A binder for this site on a nucleoside triphosphate pyrophosphatase from Pseudomonadota faced a mixed chemical problem. The largely helical surface set nonpolar side chains among lysines and carboxylates, so a partner had to cover the former without stranding the latter away from water or a countercharge. Nothing was tested at the bench, and all structures and effects on binding were computational predictions.

Target sequence: MRNIILASASGIRLKILNDFGFNVKVEIANIDEDEIKNSLLAEKFTSFDISRALAETKAKKISNKINDQIVLGADQVLDLEGKIFNKPENMELAVNLLNRLSGKKHSLYSSICLSKNGSTIWMHTEQTVLKMKKLSDSFIKDYLQEIGLETIKKYGVYQIEGVGKDLFEEIKGDEYSVMGMPIKQLINYYKINEK

Starting nanobody (VHH): EVQLVESGGGLVQAGGSLRLFCAASGFTFSDAIMAWLRQAPGKRREWVALIDEDGDTDYADSVKDRFTISRDNAKNTVSLQMNSLKPEDTAIYFCARPQPYSPTLWGQGTQVTVSS

Computed backbone of the complex, before any changes:
């Protein structure tokens, strides 16, 4: 039985873990992600590094509270041309971001971290490269209006698992990692390390 | 019209063997990760075995070394060979296709009953 504590509020990460045979409890880590991101960006850390640091911080915070149980932290960062983009707070920022992604390749860095008793056991990061179709201004406005601001604030300007899949000309990489869970790599860790 | 149809269940004595089959249609089978789960009376559905598109497999501890999952991409089937069956293996067995972008697809299940 693979028991794990998920330090994430992500319903899709929970679904994926359950689909692949994990017995999951959820414990949400309250961390100031913006403070951590800003500190790391000031020190010239990359999107790769930032996604790993955030996943690790979430995992360690919960594993410090809950003894002798493995905690999984996770984080996903959107990188366009070396810059990190956060989830938009309003519709104007959402339109701007989707215009900037239109017709371009961007990367998602999806990091997971296993921690026990406040110590990192294992980490993994997957990069996925997505080429967005060239989108007209009217399509962008209609699409974002259909999604709605509350969804955009929660999930960003697209959800790959819904109508967002049609935005892309090409997706290179693991589809589960695009959704924020490098599940094959997690399974492989457990297969190698199970007694 | 995606369909998963299980077969091969039945009654078997402890220590016996049984092979389950799942016929899949309506999707590109060779690209899919496939799984078997089971549900005993009064218990939660539990994961049993998984086979990915490359043929890599994974098993629950309770069935490891007794059960073998395999796939036949030419016939669009996944199978579960169950050896050394125990009464605690009694359950409804479900073929499943986890999906990254959609809810997991399930078959209707096939009953396996292992008598003492």
């Amino acid at each position: 039985m693979r028991n794990i504590i998920l330090a994430s509020a992500s319903g899709i990460r929970l679904k994926i873990l359950n689909d692949f045979g994990f017995n999951v409890k959820v414990e949400i880590a309250n961390i100031d992600e913006d403070e951590i991101k800003n500190s790391l960006l000031a020190e010239k850390f990359t999107s790769f590094d930032i996604s790993r640091a955030l996943a690790e911080t979430k995992a360690k915070k919960i594993s410090n509270k809950i003894n002798d149980q493995i905690v999984l932290g996770a984080d996903q960062v959107l990188d366009l041309e070396g810059k990190i983009f956060n989830k938009p707070e309003n519709m104007e920022l959402a339109v701007n971001l989707l215009n900037r992604l239109s017709g371009k390749k961007h990367s998602l860095y999806s990091s997971i971290c296993l921690s026990k008793n406040g110590s990192t056991i294992w980490m993994h990061t997957e990069q996925t490269v997505l080429k967005m179709k060239k989108l007209s201004d009217s399509f962008i406005k209609d699409y974002l209006q259909e999604i709605g601001l509350e969804t955009i604030k929660k999930y960003g300007v697209y959800q790959i698992e819904g109508v967002g899949k049609d935005l892309f000309e090409e997706i290179k990489g693991d589809e589960y990692s695009v959704m924020g869970m490098p599940i094959k790599q997690l399974i492989n860790y457990y297969k190698i390390n199970e007694k | 019209e995606v369909q998963l149809v299980e077969s091969g269940g039945g009654l078997v004595q402890a220590g016996g063997s049984l092979r389950l089959f799942c016929a899949a249609s309506g999707f590109t089978f060779s690209d899919a990760i496939m799984a078997w789960l089971r549900q005993a009376p009064g218990k939660r559905r539990e994961w049993v075995a998984l086979i990915d598109e490359d043929g890599d497999t994974d098993y629950a501890d309770s069935v490891k070394d007794r059960f073998t999952i395999s796939r036949d991409n030419a016939k669009n089937t996944v199978s579960l060979q169950m050896n050394s069956l125990k009464p605690e293996d009694t359950a409804i067995y479900f073929c499943a296709r986890p999906q990254p972008y959609s809810p997991t697809l399930w078959g209707q299940g096939t009953q396996v009953t292992v008598s003492s």

Residues were numbered sequentially along each chain, not by an antibody scheme. Initially, binder Ile33 and Leu50 lay against target Phe20, binder Asp52 and Glu53 paired with target Lys184, and binder Asp58 paired with target Arg2. CDR3 reached target residues including Lys15, Asp19, Tyr176 and Met179. A script made each mutant by swapping residues in the parent sequence, the best binder at that point.

## Mutant 1

The sequence containing p.Ser102Ile was predicted to bind the target more loosely. Ser102, in CDR3, had only grazed target Lys15, and the mutant could not be placed reliably. A β-branched side chain may have suited this loop poorly, although the contacts did not establish a cause. The swap was dropped.

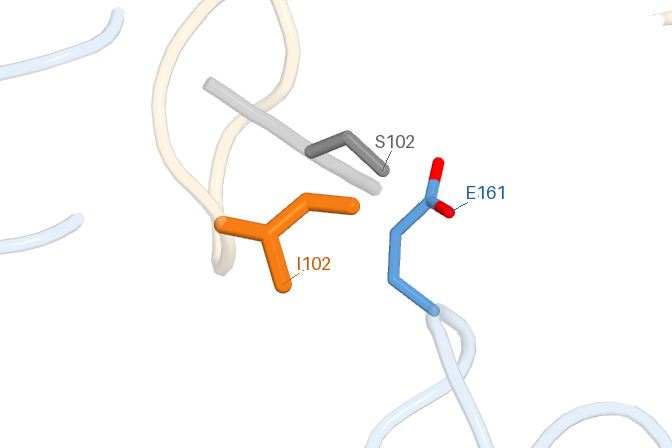
The p.Ser102Ile swap, with the old side chain in gray, the new one in orange and target Glu161 in blue. Here and below, any dashes link polar atoms that lie close in one sampled model; the discussion ignores those that don't recur across predictions.

## Mutant 2

With p.Leu50Trp and p.Asp52Gln made in CDR2, binding was expected to be poorer. Leu50 had rested on target Phe20, and Asp52 had formed a salt bridge with target Lys184. No dependable complex emerged. The indole may have crowded the phenylalanine, or the neutral amide may have held the lysine less well. Neither swap was kept.

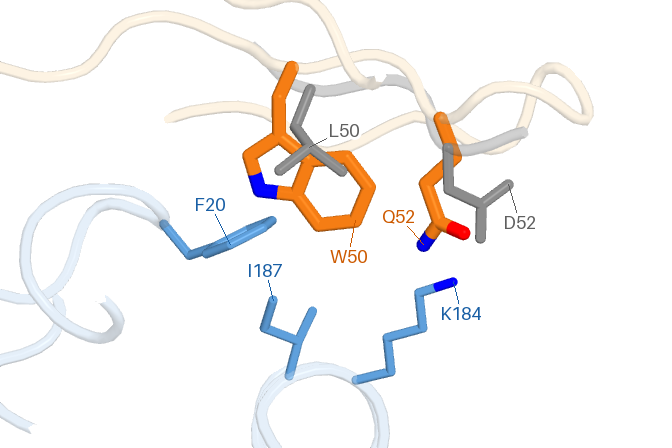
The p.Leu50Trp and p.Asp52Gln swaps with target Phe20, Lys184 and Ile187.

## Mutant 3

The CDR3 variant p.Tyr101Arg with p.Thr104Tyr showed a large loss in computed affinity. Tyr101 had lain across target Ile160, Glu161, Lys165, Glu175 and Met179, while Thr104 hydrogen-bonded to target Asp19. The nearby carboxylates might have seemed to invite arginine, but the mutant's position was uncertain, and neither swap could be blamed alone. The parent sequence stood.

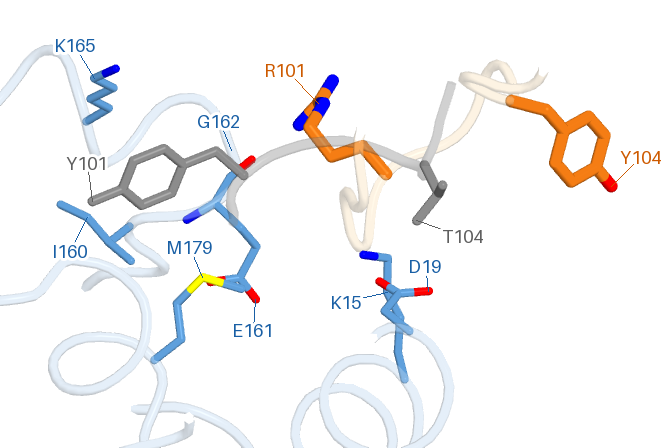
The p.Tyr101Arg and p.Thr104Tyr swaps, overlaid on the parent pose, with target residues including Asp19, Glu161 and Met179.

## Mutant 4

On this prediction, p.Asp58Gly with p.Tyr101Leu made binding much weaker. Glycine removed the CDR2 side chain that had paired with target Arg2 and touched target Ile187 and Lys191, while leucine replaced the ring beside target Met179. Either change could have mattered, and the new contacts could not be assigned. Both were discarded.

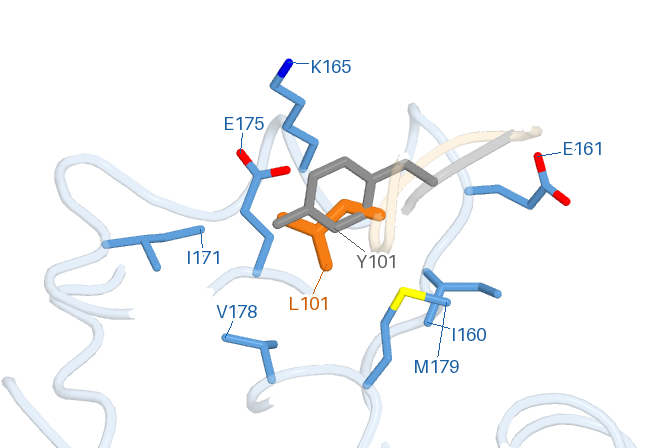
The p.Tyr101Leu swap with target residues including Ile160, Glu161, Glu175 and Met179.

## Mutant 5

Upon p.Ile33Val, the modelled complex formed far more readily. This CDR1 residue had touched target Phe20, and valine, one carbon smaller, met both Phe20 and target Tyr176. Binder framework residue Trp47 gained a hydrogen bond to the backbone of target Asp19, although binder Asp58 and Pro98 lost contact with target Ile187 and Phe20, respectively. The shorter side chain probably let the nanobody settle differently against the site. This mutant became the parent sequence.

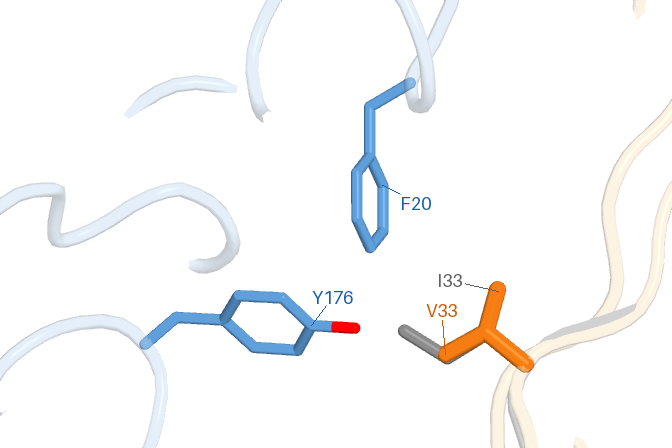
The p.Ile33Val swap with target Phe20 and Tyr176, the earlier binder overlaid on the new pose.

## Mutant 6

For the binder carrying p.Ser102Gln, predicted association was on par with the parent sequence. Ser102 by now made a backbone hydrogen bond to target Lys15, and glutamine preserved it. A bond made through the main chain needs no particular side chain, which plausibly explained the tolerance. Serine was retained.

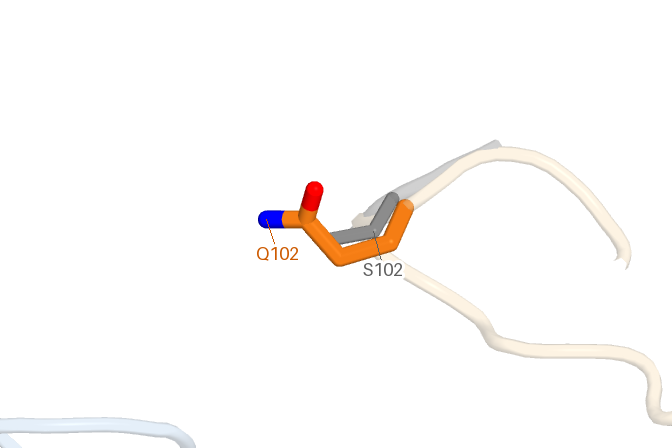
The p.Ser102Gln swap, with no target residue near enough to be drawn.

## Mutant 7

The sequence containing p.Pro98Ala and p.Pro100Ile was computed to bind much more loosely. In CDR3, Pro98 had leaned on target Asp19, and Pro100 had nestled against target Ile16, Tyr176 and Met179. The mutant had no trustworthy placement. Because proline restricts the backbone, these swaps may have altered loop shape as well as packing. Both prolines stayed.

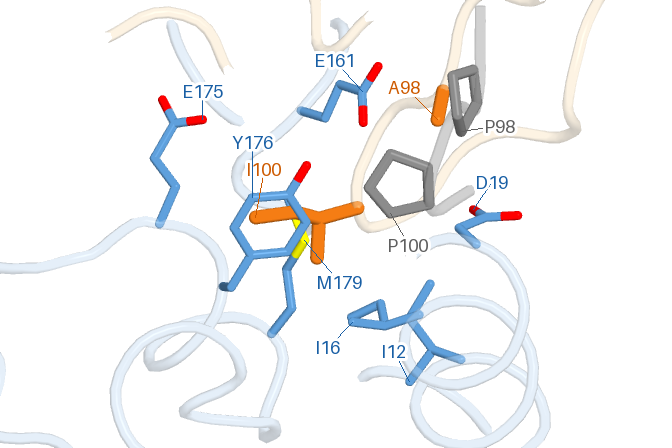
The p.Pro98Ala and p.Pro100Ile swaps, overlaid on the parent pose, with target residues including Ile16, Asp19, Tyr176 and Met179.

## Mutant 8

With p.Pro100Ile made alone, binding was expected to be far poorer. Isoleucine offered ample nonpolar surface for target Ile16, Tyr176 and Met179, yet no convincing arrangement was found. This swap thus sufficed for a large loss, suggesting that proline's compact ring or backbone constraint mattered more than hydrophobicity. It was rejected.

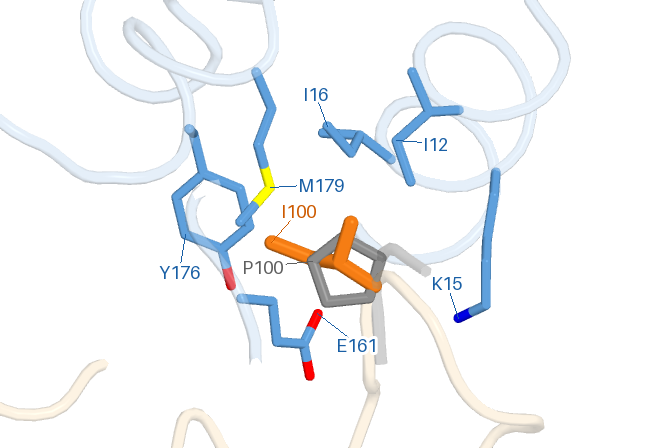
The p.Pro100Ile swap with target residues including Ile16, Tyr176 and Met179.

## Mutant 9

The CDR3 variant p.Arg97Val with p.Pro98Ser gave a large loss in predicted affinity. Neither residue at 97 engaged the target steadily. Ser98 still touched target Asp19 and added a hydrogen bond to it, and binder Tyr101 gained contact with target Lys165. However, binder Trp47 lost its bond to the Asp19 backbone and its contact with target Phe20, and binder Pro100 parted from target Met179. These wider losses apparently outweighed the gains, and the pair was dropped.

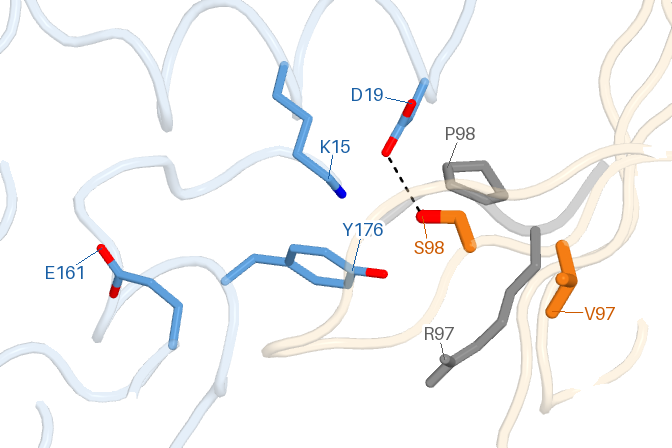
The p.Arg97Val and p.Pro98Ser swaps with target Lys15, Asp19, Glu161 and Tyr176.

## Mutant 10

As modelled, p.Pro98Ala with p.Tyr101Val made binding much weaker. In this parent sequence, Pro98 met target Asp19, and Tyr101 spread over target Ile12, Tyr155, Gln159, Glu161 and Met179. The mutant's orientation was unresolved, so a loosened loop could not be distinguished from a poorly fitting valine. Neither swap went forward.

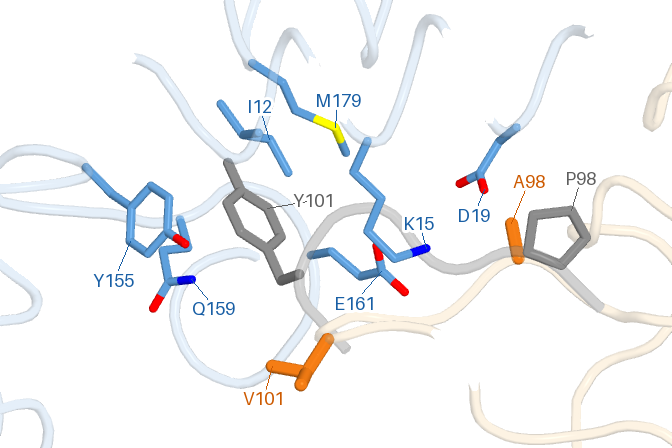
The p.Pro98Ala and p.Tyr101Val swaps, overlaid on the parent pose, with target residues including Ile12, Asp19 and Tyr155.

## Mutant 11

Upon p.Pro103Ile, the complex was predicted to form far less readily. Pro103 had only brushed target Lys15, so direct contact hardly explained the result, and the mutant could not be positioned with certainty. This proline may have supported the shape of CDR3. It was left in place.

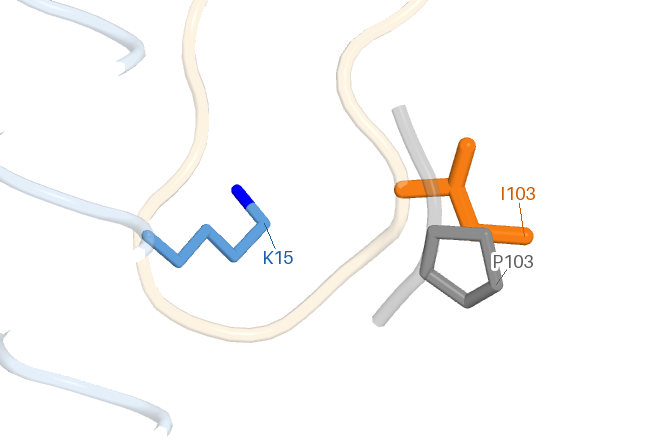
The p.Pro103Ile swap with target Lys15.

## Mutant 12

For the binder carrying p.Glu53Trp and p.Tyr101Gly, computed association was favored over the parent sequence. In CDR2, the salt bridge from Glu53 to target Lys184 gave way to an indole lying against target Asp174, Tyr176 and Lys184, while binder Asp56 picked up a salt bridge to that lysine. Gly101 gave up the tyrosine's broad packing and only skimmed target Glu161 and Met179. The new CDR2 contacts may have compensated, or glycine may have eased the CDR3 turn, but the effects were not separated. Both swaps were carried forward.

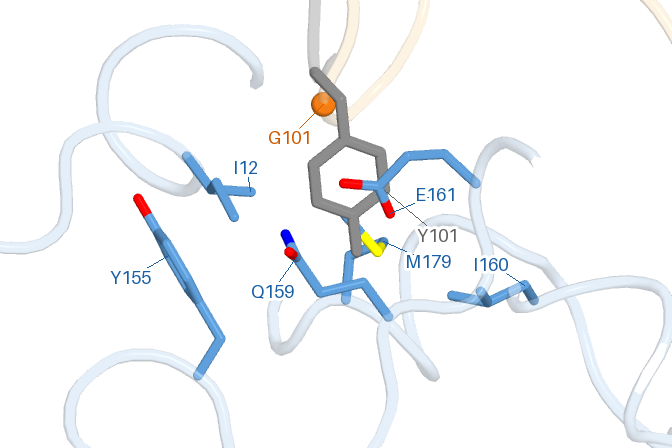
The p.Tyr101Gly swap with target residues including Ile12, Tyr155, Glu161 and Met179.

## Mutant 13

The sequence containing p.Ser102Tyr was predicted to bind with essentially unchanged tightness. Tyrosine kept serine's backbone hydrogen bond to target Lys15 and also rested against target Glu161. The extra contact brought no evident benefit, and the swap was not adopted.

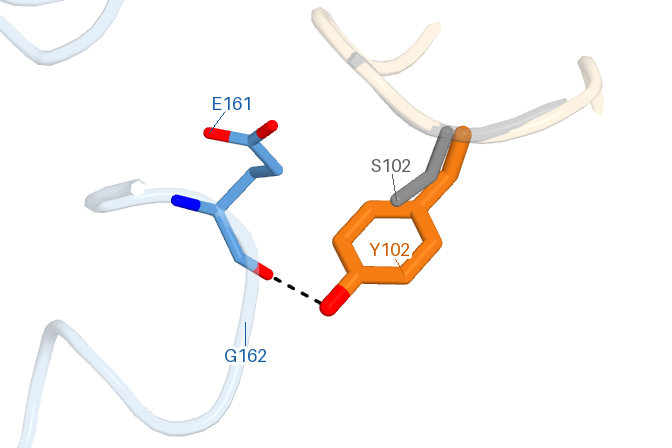
The p.Ser102Tyr swap with target Glu161 and Gly162.

## Mutant 14

With p.Asp58Ser and p.Pro100Lys made, binding was expected to be far poorer. Serine lacked the charge that had paired with target Arg2. Lysine put a flexible cation where proline had fitted against target Ile16, Glu175, Tyr176 and Met179, a largely nonpolar group despite the glutamate. Either could have been costly, but no reliable geometry was obtained. The parent sequence was kept.

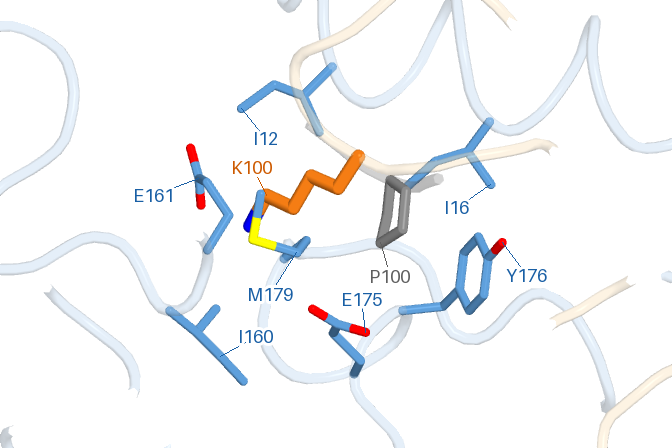
The p.Pro100Lys swap, overlaid on the parent pose, with target residues including Ile16, Glu175, Tyr176 and Met179.

## Mutant 15

On this prediction, p.Pro100Val made binding much weaker. Valine is nonpolar and close to proline in size, yet proline's fit against target Ile16, Glu175, Tyr176 and Met179 gave way to an ill-defined complex. Together with the isoleucine result, this pointed to a need for the ring itself. Proline remained.

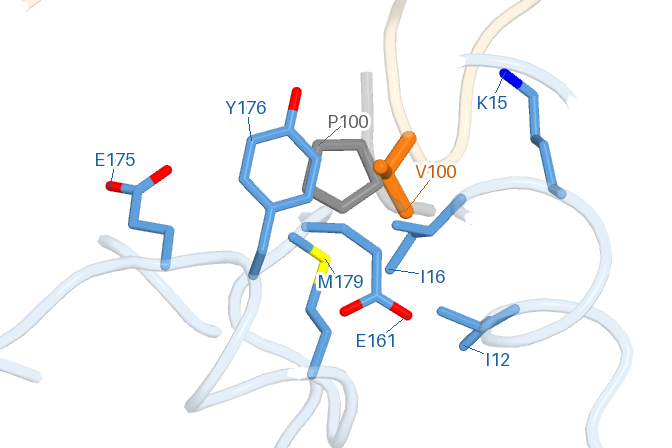
The p.Pro100Val swap with target residues including Ile16, Glu175, Tyr176 and Met179.

## Mutant 16

Upon p.Val33Gly and p.Pro100Val, the modelled complex formed far less readily. Glycine deleted the side chain that had touched target Phe20 and Tyr176, and the binding mode became uncertain. Since p.Pro100Val had already been very damaging alone, this mutant revealed little about position 33. It was set aside.

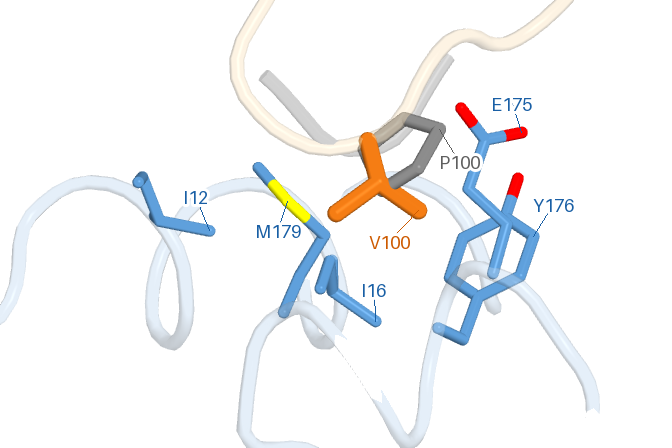
The p.Pro100Val swap, overlaid on the parent pose, with target Ile12, Ile16, Glu175, Tyr176 and Met179.

## Mutant 17

The variant p.Val33Met with p.Asp58Glu showed a large loss in computed affinity. Both swaps preserved chemical class but lengthened a side chain, one facing target Phe20 and Tyr176 and the other target Arg2 and Lys191. Extra length may have spoiled the fit at either place, though no credible structure was available to show it. Neither was retained.

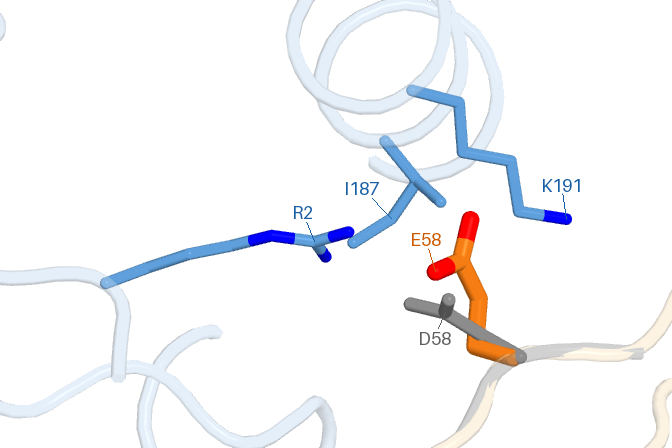
The p.Asp58Glu swap, overlaid on the parent pose, with target Arg2, Ile187 and Lys191.

## Mutant 18

For the binder carrying p.Phe29Leu and p.Ser102Ala, predicted association was favored over the parent sequence. Position 29, in CDR1, had no lasting target contact before or after, and Ala102 kept the backbone hydrogen bond to target Lys15. Binder Trp53 newly reached target Ile183. A small loop adjustment may have been responsible, but the contacts did not identify which swap mattered. Both were kept.

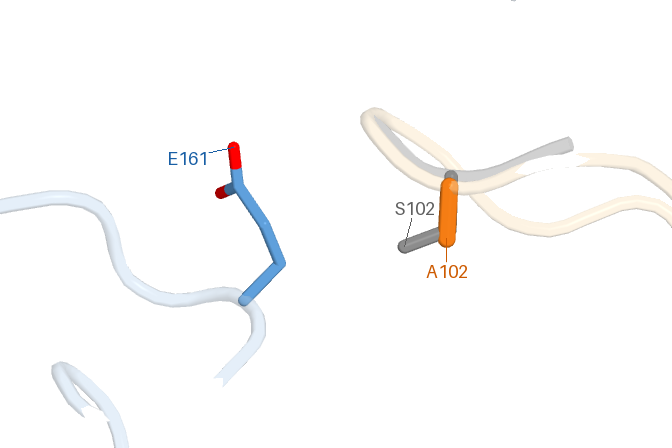
The p.Ser102Ala swap with target Glu161.

## The resulting nanobody

The best design overall was mutant 18, which carried p.Phe29Leu, p.Ile33Val, p.Glu53Trp, p.Tyr101Gly and p.Ser102Ala. It was predicted to bind far better than the starting nanobody, and its interface was modelled with confidence.

Final sequence: EVQLVESGGGLVQAGGSLRLFCAASGFTLSDAVMAWLRQAPGKRREWVALIDWDGDTDYADSVKDRFTISRDNAKNTVSLQMNSLKPEDTAIYFCARPQPGAPTLWGQGTQVTVSS

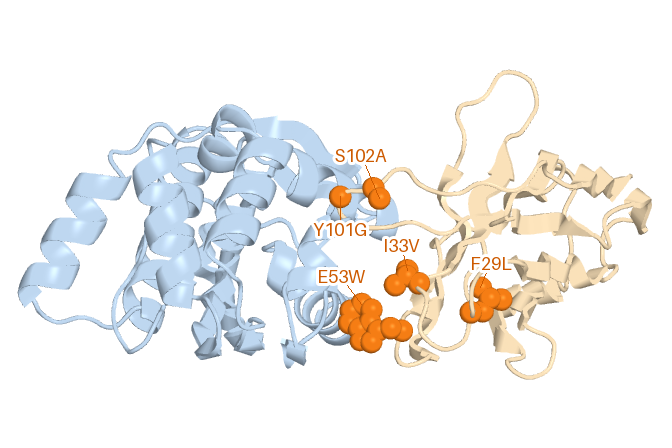
The whole final complex, with the target in pale blue, the binder in pale orange and side chains that differ from the start as orange spheres.

The predictions favored closely fitted nonpolar groups around target Phe20 and Tyr176, supplied by binder Val33, Trp47, Leu50 and Trp53. Valine at 33 was the only improvement traced to a single swap. Around this center, the favored design set binder Asp52, Asp54 and Asp56 against target Lys184, and binder Asp58 against target Arg2. Mutants that enlarged Leu50 or replaced Asp52 or Asp58 fared worse, though always alongside another swap.

In CDR3, the predictions favored proline at 100, against target Ile16, Tyr176 and Met179, and at 103, with less direct support for proline at 98. Position 101 did not need an aromatic ring, at least when glycine there accompanied Trp53. Position 102 bonded through its backbone and accepted serine, glutamine, tyrosine or alanine, although isoleucine was disfavored in the starting design. Above all, the predictions argued against trading binder Pro100 or Pro103 for a branched hydrophobic residue.